The target was very short patch repair endonuclease, from bacteria.

Target sequence: MARIKGKDTLPERQVAALLSPHGLSWESHAADLPGRPDLVFRDAKVVVFVDGDFWHGWRFPQWRDKLSVEWEAKIKRNRERDVRNQRKLRRMGWKVVRLWEHQICDNPDSAKRRVLVALGLEPLMELLT

Starting nanobody, numbered sequentially along the chain: QVQLVESGGGLVQAGGSLRLSCAASGSISRLFYIGWYRQAPGKQRELVAVITRYGNTDYADSVEGRSTISSDNAKNTVYLQLSSLKPEDTAVYYCNALERGSPYSDRFLSYWGQGTQVTVSS

The two are predicted to dock like this:
Amino acid sequence: MARIKGKDTLPERQVAALLSPHGLSWESHAADLPGRPDLVFRDAKVVVFVDGDFWHGWRFPQWRDKLSVEWEAKIKRNRERDVRNQRKLRRMGWKVVRLWEHQICDNPDSAKRRVLVALGLEPLMELLT
Amino acid sequence: QVQLVESGGGLVQAGGSLRLSCAASGSISRLFYIGWYRQAPGKQRELVAVITRYGNTDYADSVEGRSTISSDNAKNTVYLQLSSLKPEDTAVYYCNALERGSPYSDRFLSYWGQGTQVTVSS
Repeated sequence: MARIKGKDTLPERQVAALLSPHGLSWESHAADLPGRPDLVFRDAKVVVFVDGDFWHGWRFPQWRDKLSVEWEAKIKRNRERDVRNQRKLRRMGWKVVRLWEHQICDNPDSAKRRVLVALGLEPLMELLT
Repeated sequence: QVQLVESGGGLVQAGGSLRLSCAASGSISRLFYIGWYRQAPGKQRELVAVITRYGNTDYADSVEGRSTISSDNAKNTVYLQLSSLKPEDTAVYYCNALERGSPYSDRFLSYWGQGTQVTVSS
């Protein structure tokens, strides 16, 4: 079984720090939504997942053969759960933004822009940054 | 190209502790992950602990609660602290790292150390 913490990770804190100066507020880890999205903007019907590259299998087909069988199965289960939860959220009318931790850490302004665009705030927020 | 050198292995009594080190020849902050594997005689090599480039960690069930993986990016070194050691922890411990080849490549590069022996006596 994969022991991914999934809460208050470094990338999650980085996303919060990027968004707080813009006067945005959100609900964290909402238990009533599939996958307990890391950030929930209920008025805009936007959810944001902050995905660890390793635990959620960014480009998994390219490196899955480097893992032991047990760990490959852990990552595969995470990916399948992510797909199922995303499908459920979209059927419920939510926009789903998935940010990989490398995108947040290496390109924070671009990661922020993806959230702002989903919220319908891109033109104003881009001018302020 | 990254070279990995393990150290810190040795003979220890059951219930004891060891700290293993994996020194890298290059920056570990670029690596996709660094993991510790172990291989006991006659057994398959198993992944014991992982740390990602952003500091997230996880552990195999067999060492959960008895081990801590950490990194010191300034020293390009990853540590595995093992405590409450059991004879079943006797193995050669290997450091392994994956590196993404480039933003435009599908390839991941794998690097292995030569291993360090841990022997836990009863």

Every structure and binding outcome described here was computed rather than measured.

## Round 1: R100E

Introducing R100E in CDR3 gave tighter predicted binding. Binder R100 had placed a positive charge close to target R59, whereas the glutamate packed against that arginine and formed a salt bridge with it. Removing the repulsion probably drove the gain. Elsewhere, binder R53 switched its salt bridge from target D106 to target D53, and binder D58 gained one with target K74. This design became the baseline.

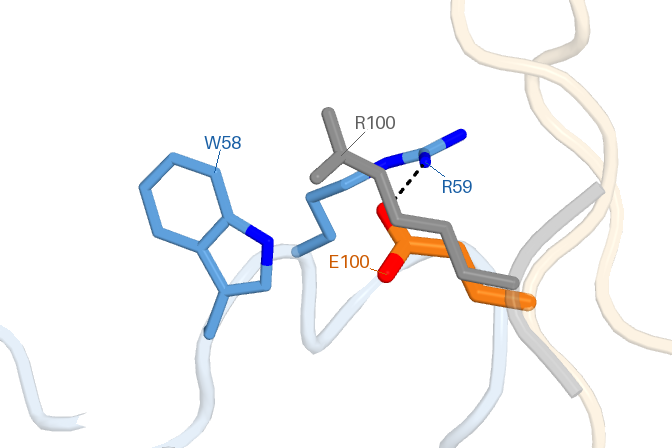
R100E is shown with target W58 and R59, with the old side chain in gray, the new one in orange and target residues in blue. Each close-up shows one of several predicted models, with close polar atoms joined by dashes; a bond that most other predictions lack is treated as absent in the text.

## Round 2: L31S

The binder was changed by L31S in CDR1, and an enhancement of predicted binding followed. Neither side chain touched the target consistently, so the effect was probably indirect. Binder R30 gained a salt bridge with target D106, binder Y33 packed against target W63, and the backbone of binder L47 hydrogen-bonded to target S68, while binder F32 and V50 gave up some packing. The new baseline was R100E+L31S.

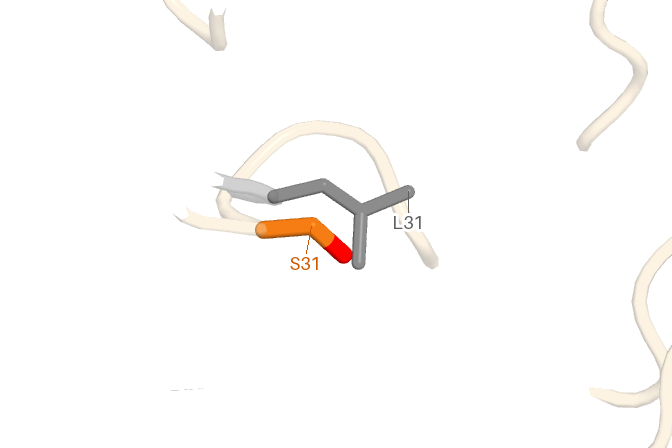
L31S is shown, with no target residue near enough to draw.

## Round 3: Y54A

Y54A in CDR2 was predicted to be strongly detrimental relative to the baseline. The tyrosine had lain against target E101, H102 and C105 and hydrogen-bonded to target D106. Alanine reached only E101, through packing and a backbone hydrogen bond, suggesting that it was too small to cover this helical patch. Y54 was retained.

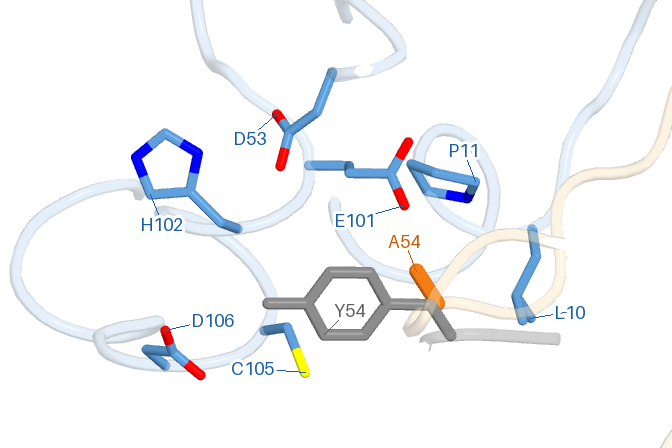
Y54A is shown with nearby target residues, including E101, H102, C105 and D106.

## Round 4: S105T

Carrying S105T in CDR3, the binder was expected to bind like the baseline. Serine had only grazed target R59, and threonine made no persistent contact, so little seemed to be at stake. The mutation was not adopted.

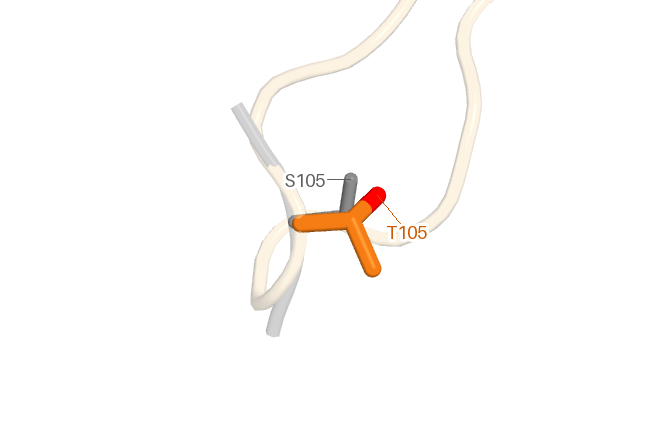
S105T is shown, with no target residue within drawing range.

## Round 5: N56S

Introducing N56S in CDR2 gave much looser predicted binding. Asparagine had packed against target W55 and hydrogen-bonded to target E101. The shorter serine kept the hydrogen bond but lost the packing, which suggested that reaching the tryptophan mattered. New contacts between binder T52 and target E101 did not compensate, and the baseline stood.

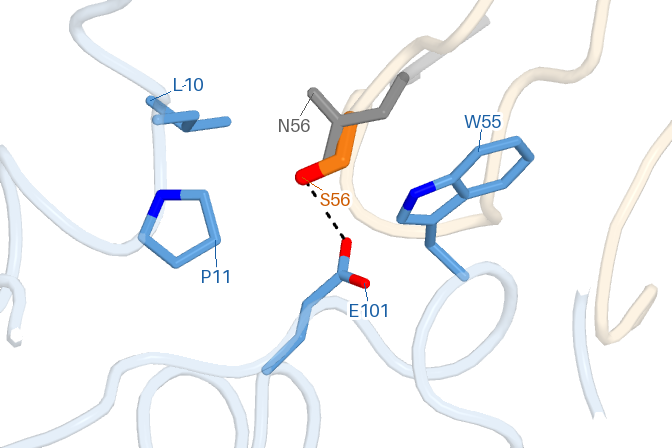
N56S is shown with target L10, P11, W55 and E101.

## Round 6: Y104G

The binder was changed by Y104G in CDR3, with no net effect on predicted binding. Neither residue had a lasting contact with the target, which probably explained why an entire aromatic ring was dispensable here. The baseline kept its tyrosine.

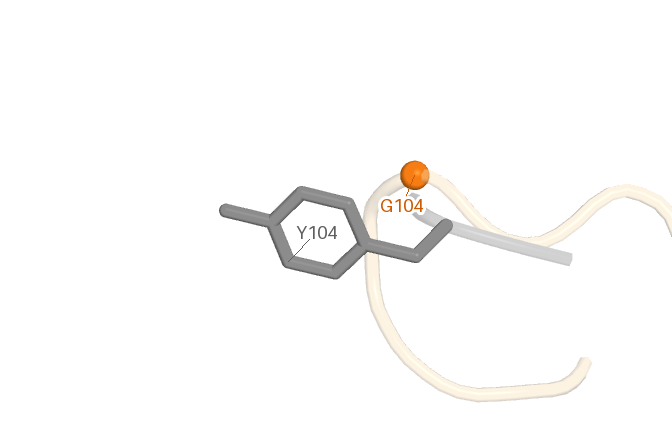
Y104G is shown, with no target residue close enough to appear.

## Round 7: F32P

Relative to the baseline, F32P in CDR1 was likely to be highly detrimental to binding. Phenylalanine had rested against target D53 and W63, while proline held no contact, and neighboring binder Y33 lost its packing against target L67. Loss of the ring was a plausible cause, although proline's constrained backbone may also have distorted the loop. The mutation was discarded.

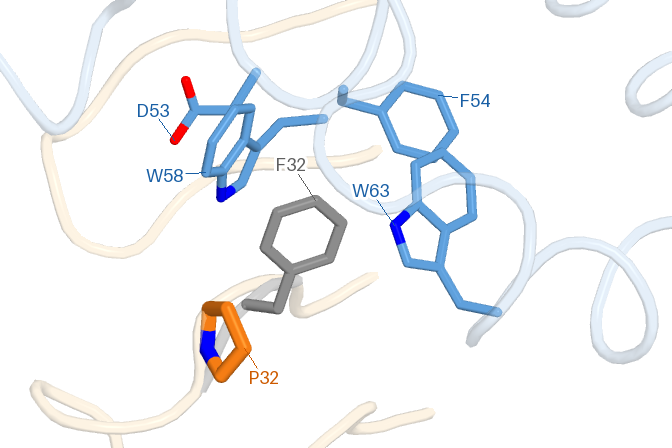
F32P is shown with target D53, F54, W58 and W63.

## Round 8: R107S

With R107S in CDR3, the binder was predicted to bind about as well as the baseline. Both side chains merely brushed target R59, so arginine's length and charge appeared unnecessary. The baseline was unchanged.

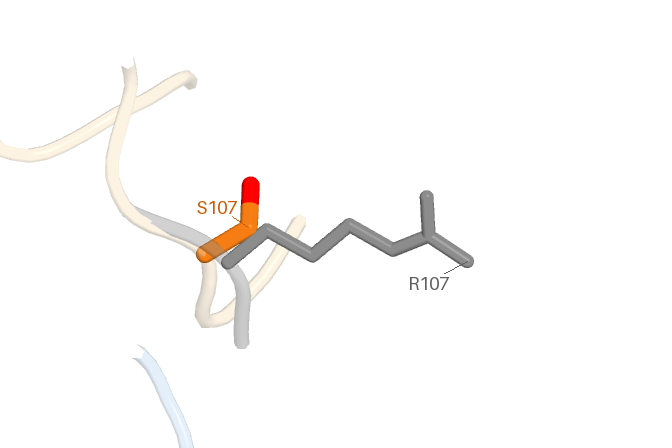
R107S is shown, with no target residue near enough to draw.

## Round 9: S105A

Introducing S105A in CDR3 left predicted binding steady. The faint contact with target R59 disappeared, and binder D106 gained a hydrogen bond to target Q62. Together with round 4, this suggested that the position tolerated small side chains with or without a hydroxyl. S105 was kept.

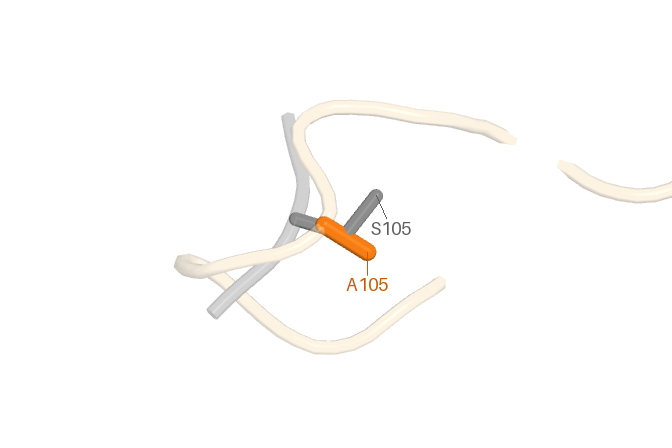
S105A is shown, with no target residue within drawing range.

## Round 10: R53K

The binder was changed by R53K in CDR2, and its predicted binding was impaired. Arginine had formed a salt bridge with target D53, whereas lysine made no stable contact despite having the same charge. The longer reach and broad guanidinium group of arginine may have been needed to engage the aspartate. R53 stayed in place.

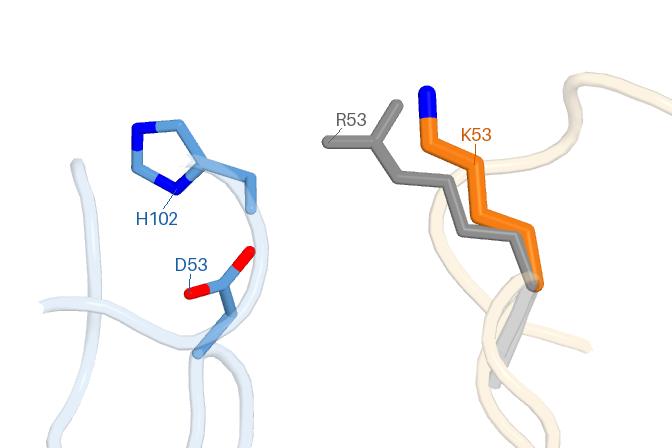
R53K is shown with target D53 and H102.

## Round 11: D58Q

D58Q in CDR2 was predicted to be neutral for binding. Aspartate had formed salt bridges with target K5 and K74, hydrogen-bonded to target W55, and packed against target W55 and W71. Glutamine lost the polar interactions but packed against target F54 as well as both tryptophans, which may have offset the loss.

The links from binder R30 to target D106 and from binder L47 to target S68 also vanished, as they had in rounds 3, 5, 7 and 10. Their loss alone therefore seemed unlikely to explain those earlier declines. D58Q was not carried forward.

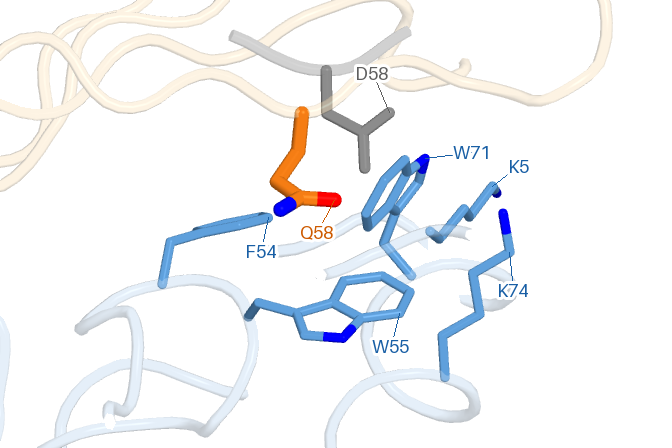
D58Q is shown with target K5, F54, W55, W71 and K74.

## Round 12: L98W

Carrying L98W in CDR3, the binder was expected to bind far worse than the baseline. Leucine had fitted against target W63 and K66. The tryptophan variant yielded no reliable model of the complex, so its contacts could not be assessed, but the bulky indole may have overfilled the space. L98 was retained.

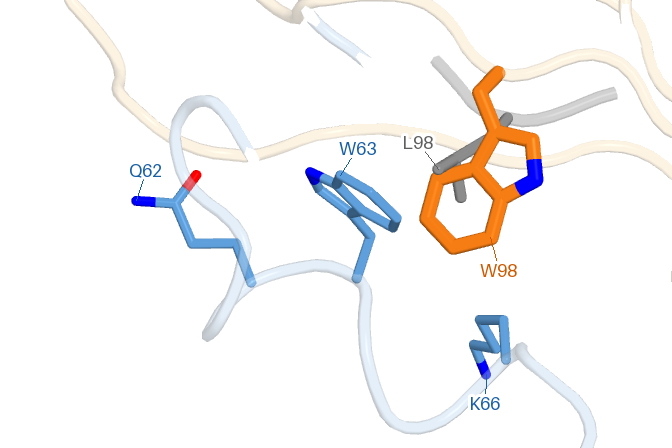
L98W is shown with target Q62, W63 and K66.

## Round 13: R107L

Introducing R107L in CDR3 gave looser predicted binding. Leucine lost the marginal contact with target R59, while binder Y33 and T52 lost packing against target W63 and W55, respectively. Since serine had been tolerated, a hydrophobic side chain may have unsettled the loop, although the local contacts offered no clear explanation. The baseline stood.

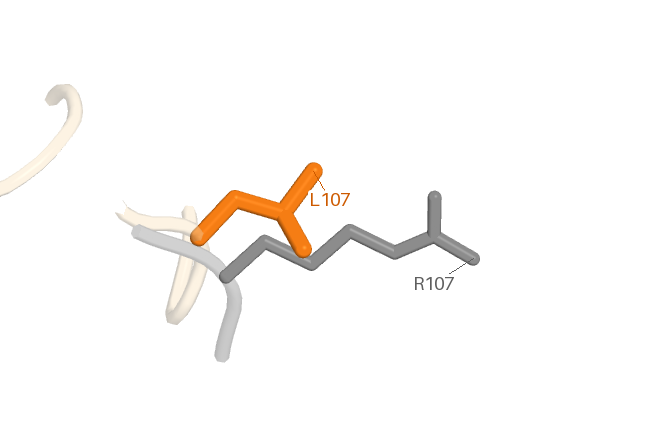
R107L is shown, with no target residue close enough to appear.

## Round 14: R107E

The binder was changed by R107E in CDR3, and a severe impairment of predicted binding followed. Glutamate formed no salt bridge with target R59, nor any other lasting contact. Farther away, binder T52 and N56 lost their packing against target W55, and binder E64 lost a salt bridge with target K5. An extra negative charge in a loop already carrying E100 and D106 may have altered its shape. The mutation was rejected.

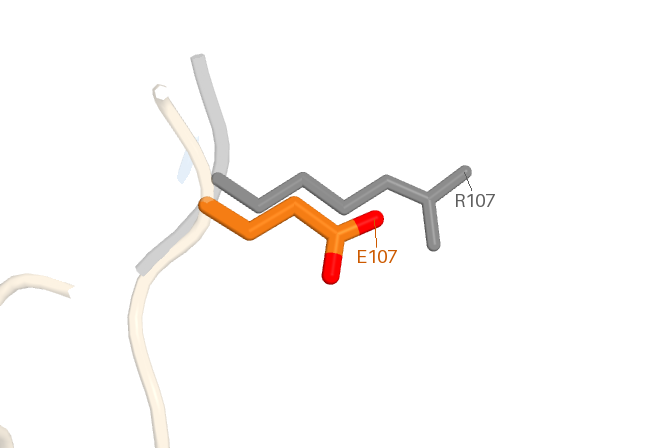
R107E is shown, with no target residue near enough to draw.

## Round 15: F108L

F108L in CDR3 was likely to be very detrimental to binding relative to the baseline. Phenylalanine had packed against target R59, Q62 and W63, and with leucine the complex could not be modelled with confidence. Hydrophobicity alone was apparently insufficient at a site where a flat ring could span those residues. F108 was kept.

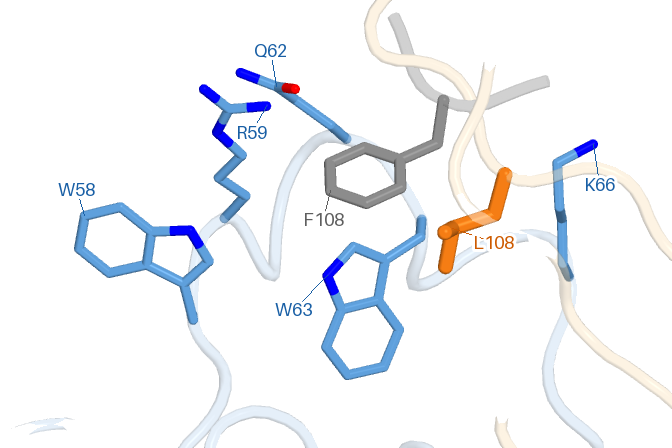
F108L is shown with target W58, R59, Q62, W63 and K66.

## Round 16: Y54R

With Y54R in CDR2, the binder was predicted to bind far worse than the baseline. Although tyrosine's partners included the acidic target residues E101 and D106, arginine produced no dependable binding arrangement. Taken with Y54A, this suggested that the patch favored a ring able to pack and hydrogen-bond over either a small side chain or a complementary charge. Y54 again remained.

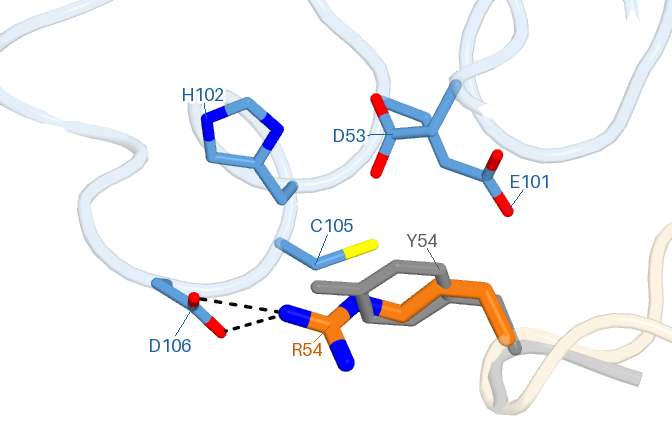
Y54R is shown with target D53, E101, H102, C105 and D106.

## Round 17: N56R

Introducing N56R in CDR2 gave tighter predicted binding. Arginine preserved asparagine's packing against target W55, reached target T9, and replaced the hydrogen bond to target E101 with a salt bridge. Binder Y54 also gained packing against target D106. Considered alongside N56S, the result suggested that this site rewarded a side chain long enough to lie against W55 while engaging E101. The baseline became R100E+L31S+N56R.

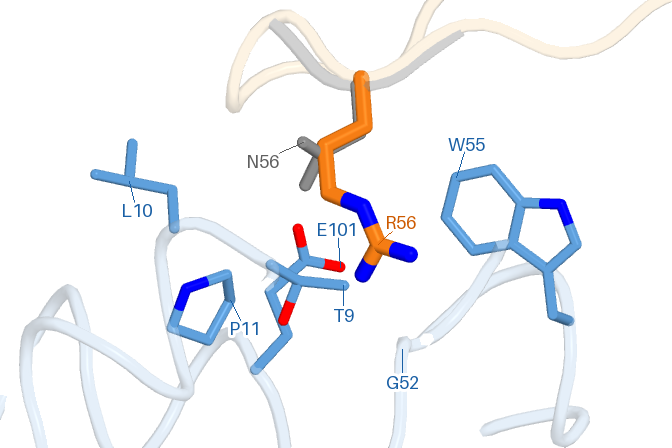
N56R is shown with nearby target residues, including T9, W55 and E101.

## Round 18: F32M

The binder was changed by F32M in CDR1, and predicted binding was greatly impaired. Methionine still touched target W63 but contacted target F54 in place of D53. Binder Y33 lost its packing against target W63, and binder Y54 lost target H102, while binder V50 gained packing against target W55 and W71. With both proline and methionine faring poorly, the aromatic shape of F32 appeared important. The baseline was unchanged.

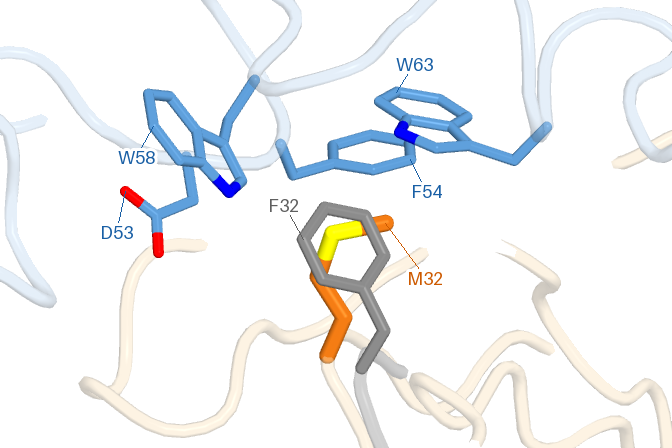
F32M is shown with target D53, F54, W58 and W63.

## What the predictions favored

The best design was R100E+L31S+N56R. It had a confidently modelled interface and was predicted to bind far better than the starting nanobody.

Final sequence: QVQLVESGGGLVQAGGSLRLSCAASGSISRSFYIGWYRQAPGKQRELVAVITRYGRTDYADSVEGRSTISSDNAKNTVYLQLSSLKPEDTAVYYCNALEEGSPYSDRFLSYWGQGTQVTVSS

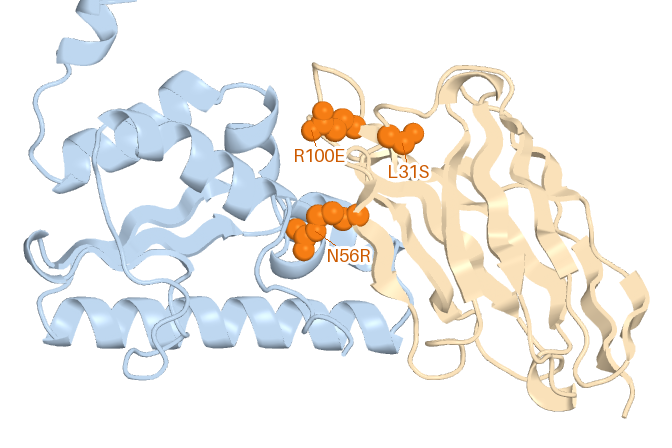
The final complex is shown with the target in pale blue, the binder in pale orange and the side chains that differ from the start as orange spheres.

The predictions favored close packing around the target's aromatic residues. Target W63 was surrounded by binder F32, Y33, L98 and F108, with phenylalanine preferred at 32 and 108 and leucine preferred over tryptophan at 98. Binder Y33, V50, T52 and framework L47 covered target F54, W55 and W71, and framework Y37 hydrogen-bonded to the backbone of target K66, although these binder positions were not varied.

Around target E101, the models favored tyrosine at binder position 54 and arginine at 56. Arginine also outperformed lysine at binder position 53, though its salt bridge was absent from the final model. Glutamate was preferred to arginine at binder position 100, probably for relieving repulsion, since target R59 was ultimately paired with binder D106. Serine was preferred to leucine at binder position 31, and the substitutions tried at 58, 104 and 105 made little difference.

The predictions argued against replacing the rings at binder positions 32, 54 and 108, enlarging 98, shortening 56, or placing leucine or glutamate at 107.